Side-chain substitutions in a minibinder designed against bacterial thioredoxin

The target, a bacterial thioredoxin, has the sequence: MVKKIANNDMTEVLAEKVALVDFSATWCGPCQMLAPVVDALAEELEGQVAVYNVDVDANSDLAMQYRVMSVPSLLLFKDGQVAGQTVGYQSADEIKAFITNN

The starting design, a helical minibinder of 80 residues, has the sequence: DRELFREVREAADNIMRAAREAGDDEIYRYAKRVDWGTKRGIRRGIRELRRLAAKRPPSDVISEIHQNIHLIKLAHLAMN

Modelled complex:
């Protein structure tokens, strides 16, 4: 299950061993295409990778902090540190590779 | 802050270009009137342009407008 971040609060993300964070916006077509892919991965990877969503309009301080200049962007966190970042639509296989290779 | 205002101006120009492409005179004329050279003007511009863009049906051009508002917001936050 993808957990939604609110109030610019990354506390839960930073506490995870491994977290995948989907920065998105409601006006973003590719974000709409990516959402079901990320939803399916959250279920598939339950217990291994915690999955979060950040709406950049509702959490603009986080978008600035992590320099998310365009959406969608996926950030991988390991032990509270950014381990990798991608920009743009990604397939499930590409996201799994992103997680594995970082 | 000089470079941040340059970034804001560039994104604002992109909004005006996209609005012209869409034939959206309301967004175009408003964006042209905003005082992008002050923090107060930028704050008001972000607020009103988001409101106007949110009332439009989805399209690639409207998404481009939102993307540039996002860039303006990020630059504005960095000014503090």
């Amino acid at each position: 299950m993808v957990k939604k971040i609110a109030n610019n609060d990354m506390t839960e993300v930073l506490a995870e061993k491994v977290a995948l964070v989907d920065f998105s916006a409601t006006w973003c077509g590719p974000c709409q295409m990516l959402a079901p892919v990320v939803d399916a991965l959250a279920e598939e990877l339950e217990g291994q990778v915690a999955v979060y969503n950040v709406d950049v309009d509702a959490n603009s301080d986080l978008a600035m902090q992590y320099r998310v200049m365009s959406v969608p962007s996926l950030l991988l966190f390991k032990d509270g540190q950014v381990a990798g970042q991608t920009v743009g639509y990604q397939s499930a296989d590409e996201i799994k590779a992103f997680i594995t290779n970082n | 802050d000089r470079e941040l205002f340059r970034e804001v101006r560039e994104a604002a120009d992109n909004i005006m270009r996209a609005a012209r492409e869409a034939g959206d005179d309301e967004i175009y004329r408003y964006a042209k009137r905003v005082d992008w050279g002050t923090k107060r003007g930028i704050r008001r511009g972000i607020r009103e342009l988001r409101r106007l863009a949110a009332k439009r049906p989805p399209s690639d051009v409207i998404s481009e407008i939102h993307q540039n508002i996002h860039l303006i917001k990020l630059a504005h936050l960095a000014m503090n």

The site comprises the target's Trp27 to Pro30, a stretch contributing Val56, Asp57, Ser60, Ala63 and Met64, and the loop from Val68 to Val71. The binder meets it mainly with its fourth helix, from Ser63 to Leu77, while Arg50 on its third helix forms a salt bridge with the target's Asp57. All structures and binding outcomes here are predictions drawn from modelled interfaces, not measurements. Each trial makes one substitution in the parent, the best design so far.

The first trial, K73L, is expected to reduce affinity. Lysine and leucine both rest against the target's Ser60, so the contacts do not explain the drop. A hydrophobic side chain may simply be less suited to this polar neighbour.

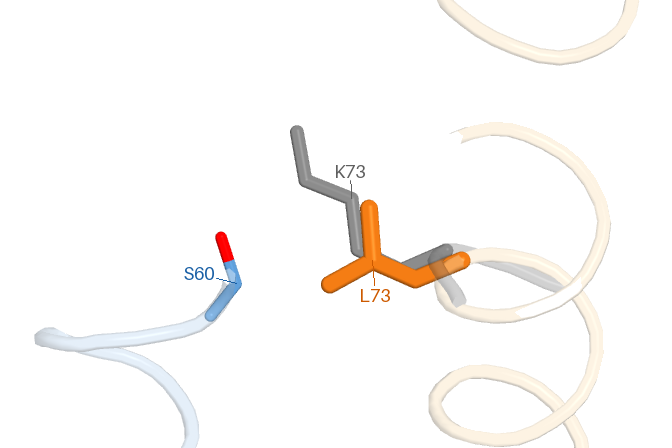
K73L beside the target's Ser60, with the old side chain in gray, the new one in orange and the target in blue. Each close-up shows one of several predicted models, with close polar atoms joined by dashes; the description keeps to bonds found in a majority of the models.

With Q67V, predicted affinity falls sharply. The binder's Gln67 lies against the target's Trp27 and Ser70 and hydrogen bonds to the backbone of its Met69. Valine is shorter and has no polar group for such a bond, a plausible cause, although the variant cannot be placed reliably on the target.

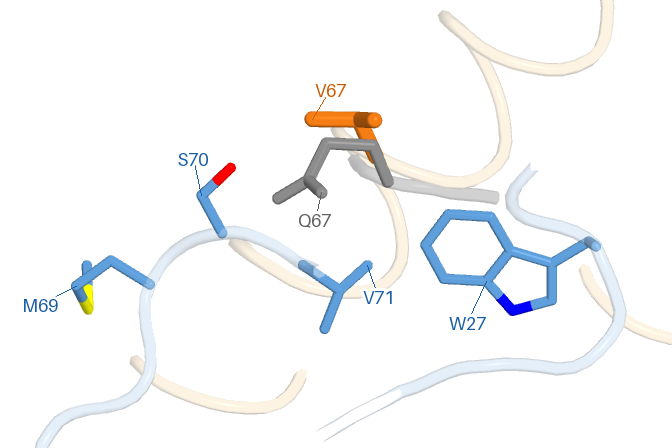
Q67V with the target's Trp27, Met69, Ser70 and Val71.

S63N outperforms the parent in silico and is carried forward. Serine hydrogen bonds to the backbone of the target's Trp27, whereas asparagine sits against its Pro30. Among other shifts, the binder's Gln67 exchanges its bond to the target's Met69 for bonds to Ser70 and the Val71 backbone in the same loop, and the binder's His70 gains contact with Met69. The benefit may therefore come from a resettling of the helix.

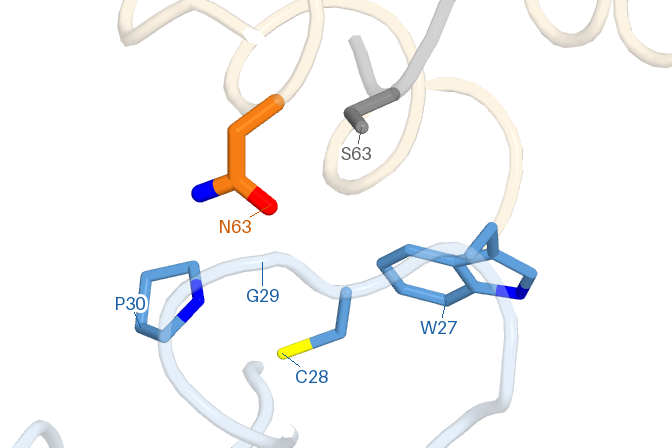
S63N with the target's Trp27, Cys28, Gly29 and Pro30.

I62A scores below this new parent. Neither residue keeps in contact with the target, so the interface offers no direct explanation. The larger isoleucine may help support the binder's own fold.

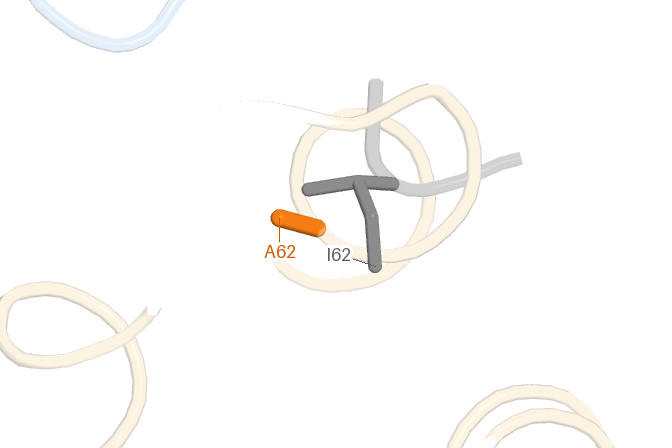
I62A, with no target residue near enough to be drawn.

H66V makes the design far less likely to bind, by the model. The binder's His66 leans on the target's Trp27, and with valine no dependable binding arrangement emerges. A small branched side chain probably cannot replace a flat ring against the indole.

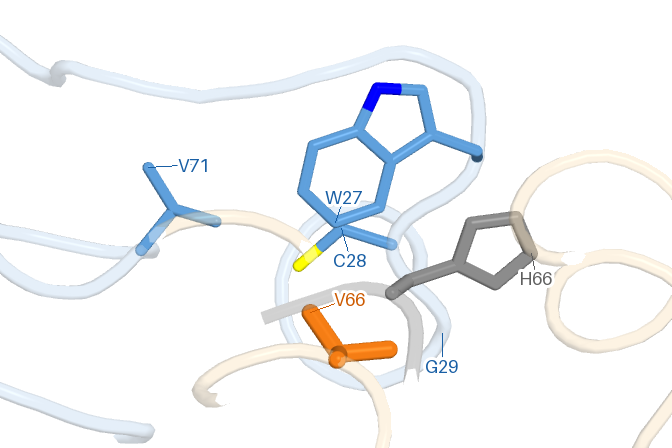
H66V with the target's Trp27, Cys28, Gly29 and Val71.

Predicted affinity rises with L71V, which joins S63N in the parent. Both leucine and valine touch the target's Met69, leaving the gain unexplained by contacts. One possibility is that less bulk lets the helix sit more comfortably against the loop.

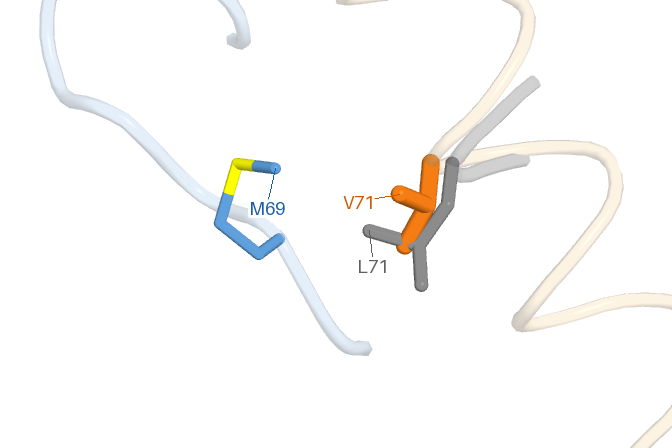
L71V beside the target's Met69.

N63I underperforms in silico by a wide margin. In the current parent, Asn63 only grazes the target from Trp27 to Pro30, and isoleucine brushes just Trp27 and Gly29. Elsewhere, the binder's Gln67 loses its bond to the target's Ser70, while the binder's His70 and Val71 part from the target's Trp27 and Met69, respectively. This suggests that a branched hydrophobic residue here disturbs the fit further along the helix.

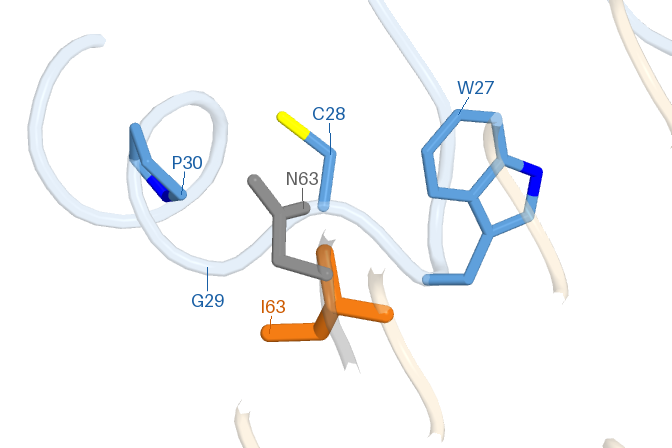
N63I with the target's Trp27 to Pro30.

H70L is expected to reduce affinity greatly. The binder's His70 contacts the target's Trp27, Val56 and Met69 and hydrogen bonds to its Val68 backbone. Leucine keeps only Trp27 and Val56, and a salt bridge that the parent now makes from Lys73 to the target's Asp57 also disappears. Hydrophobic contact alone appears insufficient where the target presents a polar backbone group.

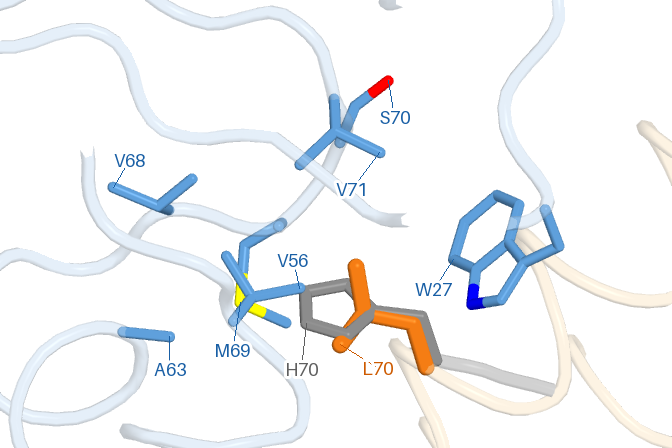
H70L with the target's Trp27, Val56, Ala63 and Val68 to Val71.

R50H scores below the parent. Arginine pairs with the target's Asp57, whereas histidine makes no lasting contact. Being shorter and mostly uncharged, it presumably cannot reach and hold the carboxylate from the third helix.

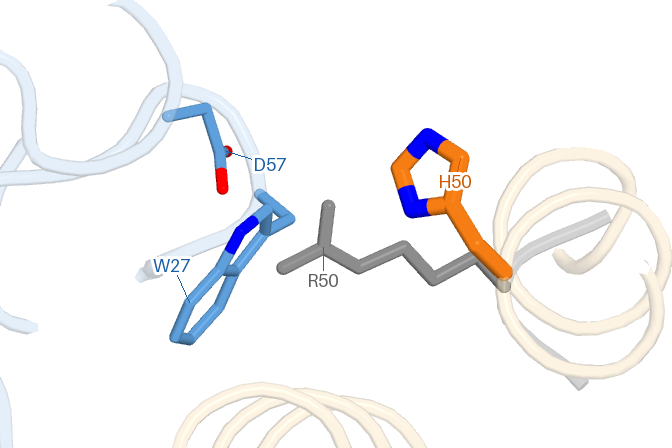
R50H with the target's Trp27 and Asp57.

With H66R, predicted affinity falls steeply. Arginine still meets the target's Trp27, but the binder's Lys73 loses its salt bridge to the target's Asp57. Merely touching the indole seems not to be enough, and the longer, charged side chain may fit poorly.

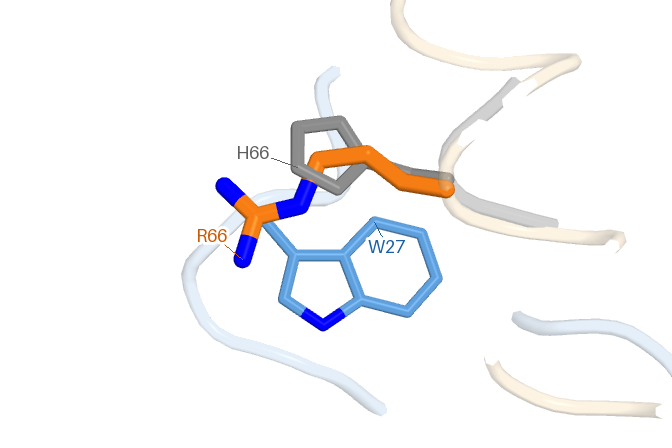
H66R beside the target's Trp27.

Q67D leaves the design much less likely to bind, by the model. Aspartate keeps a hydrogen bond to the target's Ser70 but gives up its Trp27 and the backbone of its Val71. A new contact between the binder's Leu77 and the target's Met64 does not compensate. Aspartate lacks glutamine's reach and its amide donor, and both may matter.

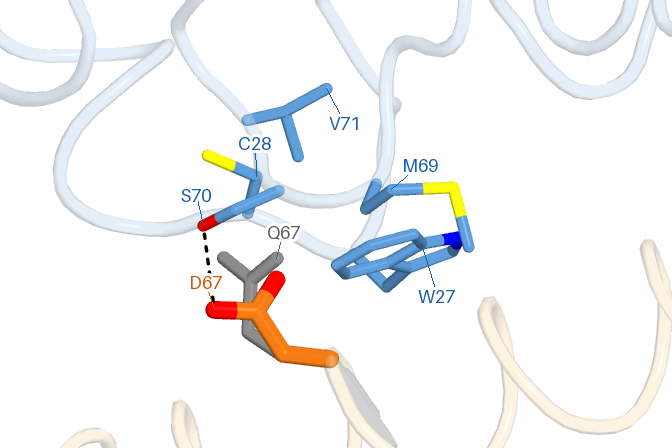
Q67D with the target's Trp27, Cys28 and Met69 to Val71.

L74Q underperforms the parent in silico. Glutamine preserves leucine's contacts with the target's Ala63, Met64 and Met69 and even adds a hydrogen bond to the Met64 backbone. The cost of burying an amide in this nonpolar patch probably outweighs that bond.

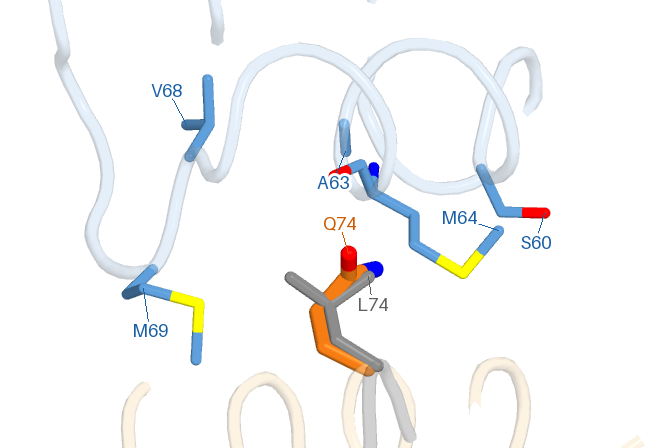
L74Q with the target's Ser60, Ala63, Met64, Val68 and Met69.

L74I scores about level with the parent, so leucine stays. Isoleucine covers the same target residues, consistent with a patch that cares more about hydrophobicity than exact shape. The salt bridge from the binder's Lys73 is lost without evident net cost.

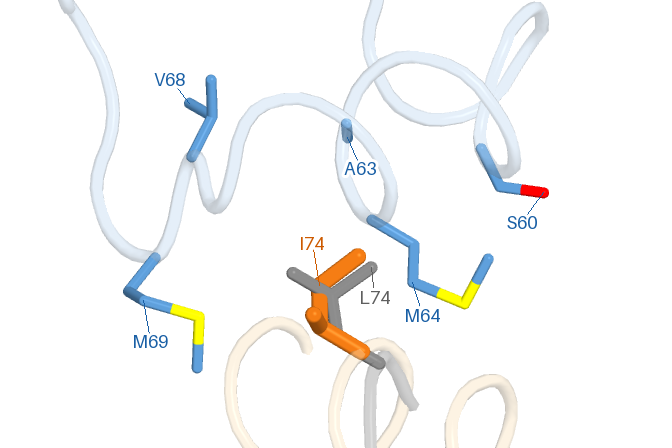
L74I with the target's Ser60, Ala63, Met64, Val68 and Met69.

H66K is expected to reduce affinity severely. Lysine retains the contact with the target's Trp27, and the binder's Gln67 gains one with the target's Val71, so the contacts do not account for the result. Together with valine and arginine, it suggests a preference for histidine's compact, largely neutral ring.

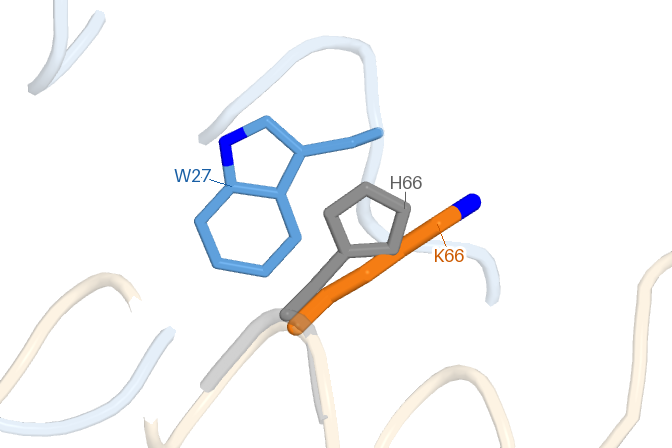
H66K beside the target's Trp27.

Q67H scores far below the parent. Glutamine rests on the target's Trp27 and bonds to its Ser70 and the backbone of its Val71, while the placement of the histidine variant is too uncertain to interpret. A rigid ring may be unable to put polar atoms where the flexible amide does.

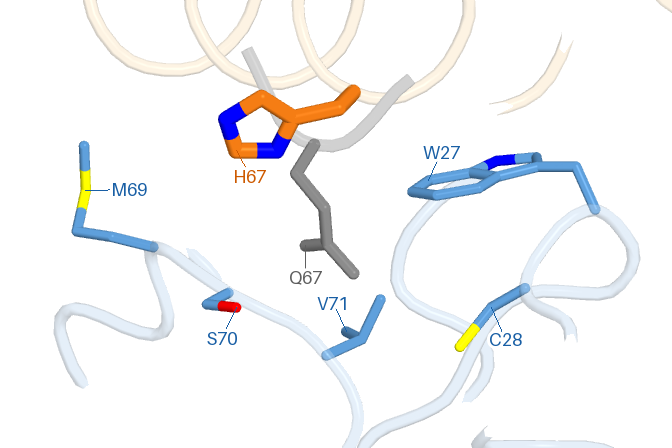
Q67H with the target's Trp27, Cys28 and Met69 to Val71.

R50Y brings a large fall in predicted affinity. Tyrosine reaches the target's Asp57, but with a hydrogen bond in place of the salt bridge. As with histidine, the missing charge is a likely cause, though the contacts do not show why tyrosine costs more.

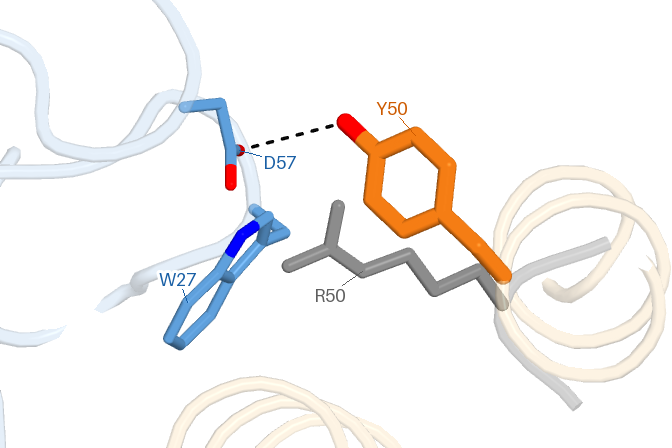
R50Y with the target's Trp27 and Asp57.

The N63E variant is less likely to bind, by the model. Glutamate engages the target more closely than asparagine, lying against Trp27 and Cys28 and bonding to the Gly29 backbone. Other binder residues gain contacts too, but the binder's Gln67, His70 and Val71 suffer the same losses as with isoleucine. The local grip may come at their expense.

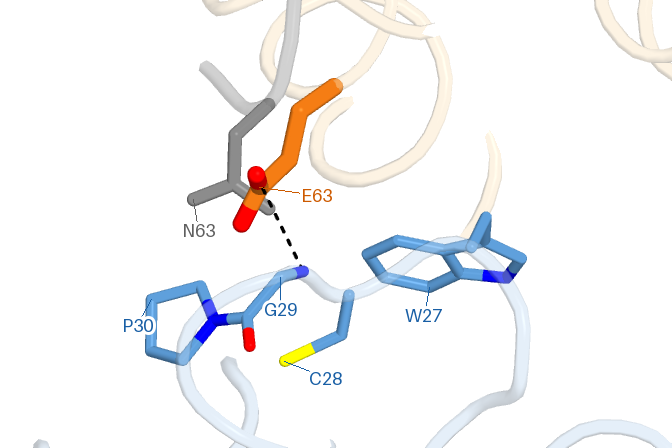
N63E with the target's Trp27 to Pro30.

H70W is expected to enhance affinity and is kept. Like histidine, tryptophan contacts the target's Trp27 and Val56 and bonds to its Val68 backbone, but it trades the target's Met69 for Ala63. The binder's Asn63 and Leu77 settle against the target's Pro30 and Met64, respectively, although the binder's Gln67 loses its bond to the target's Ser70 and the binder's Val71 leaves the target's Met69. The indole probably helps by adding nonpolar surface while retaining the ring NH that leucine lacks.

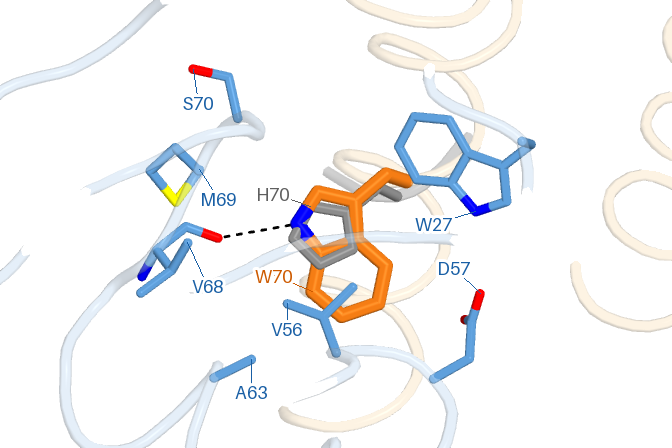
H70W with the target's Trp27, Val56, Asp57, Ala63 and Val68 to Ser70.

The best design overall combines S63N, L71V and H70W. It scores far above the starting design, and its interface is predicted with confidence. Its sequence is: DRELFREVREAADNIMRAAREAGDDEIYRYAKRVDWGTKRGIRRGIRELRRLAAKRPPSDVINEIHQNIWVIKLAHLAMN

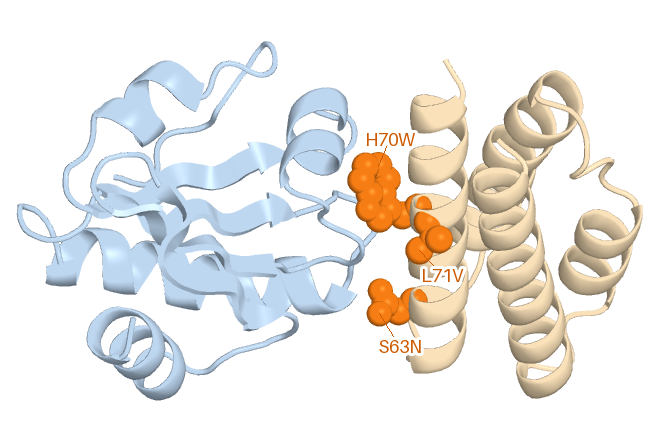
The final complex, with the target in pale blue, the binder in pale orange and the side chains changed by S63N, L71V and H70W as orange spheres.

Against this thioredoxin, the predictions favor an interface carried by binder positions 66, 67 and 70, gathered around the target's Trp27. They prefer histidine at 66, glutamine at 67 to reach the target's Val71 backbone, and at 70 a ring that can bond to the target's Val68 backbone, with tryptophan the best tried. Around this core, they favor arginine at 50 and lysine at 73 facing the target's Asp57, and leucine or isoleucine at 74 against its methionines. Asparagine at 63, valine at 71 and isoleucine at 62 complete the preferred binder.

The predictions argue against removing the positive charges at 50 and 73, putting valine or a long basic residue at 66, replacing the amide at 67, or giving up the hydrogen bond at 70. They also disfavor alanine at 62, isoleucine or glutamate at 63, and glutamine at 74. An added hydrogen bond appears to be no advantage when the side chain making it does not suit its surroundings.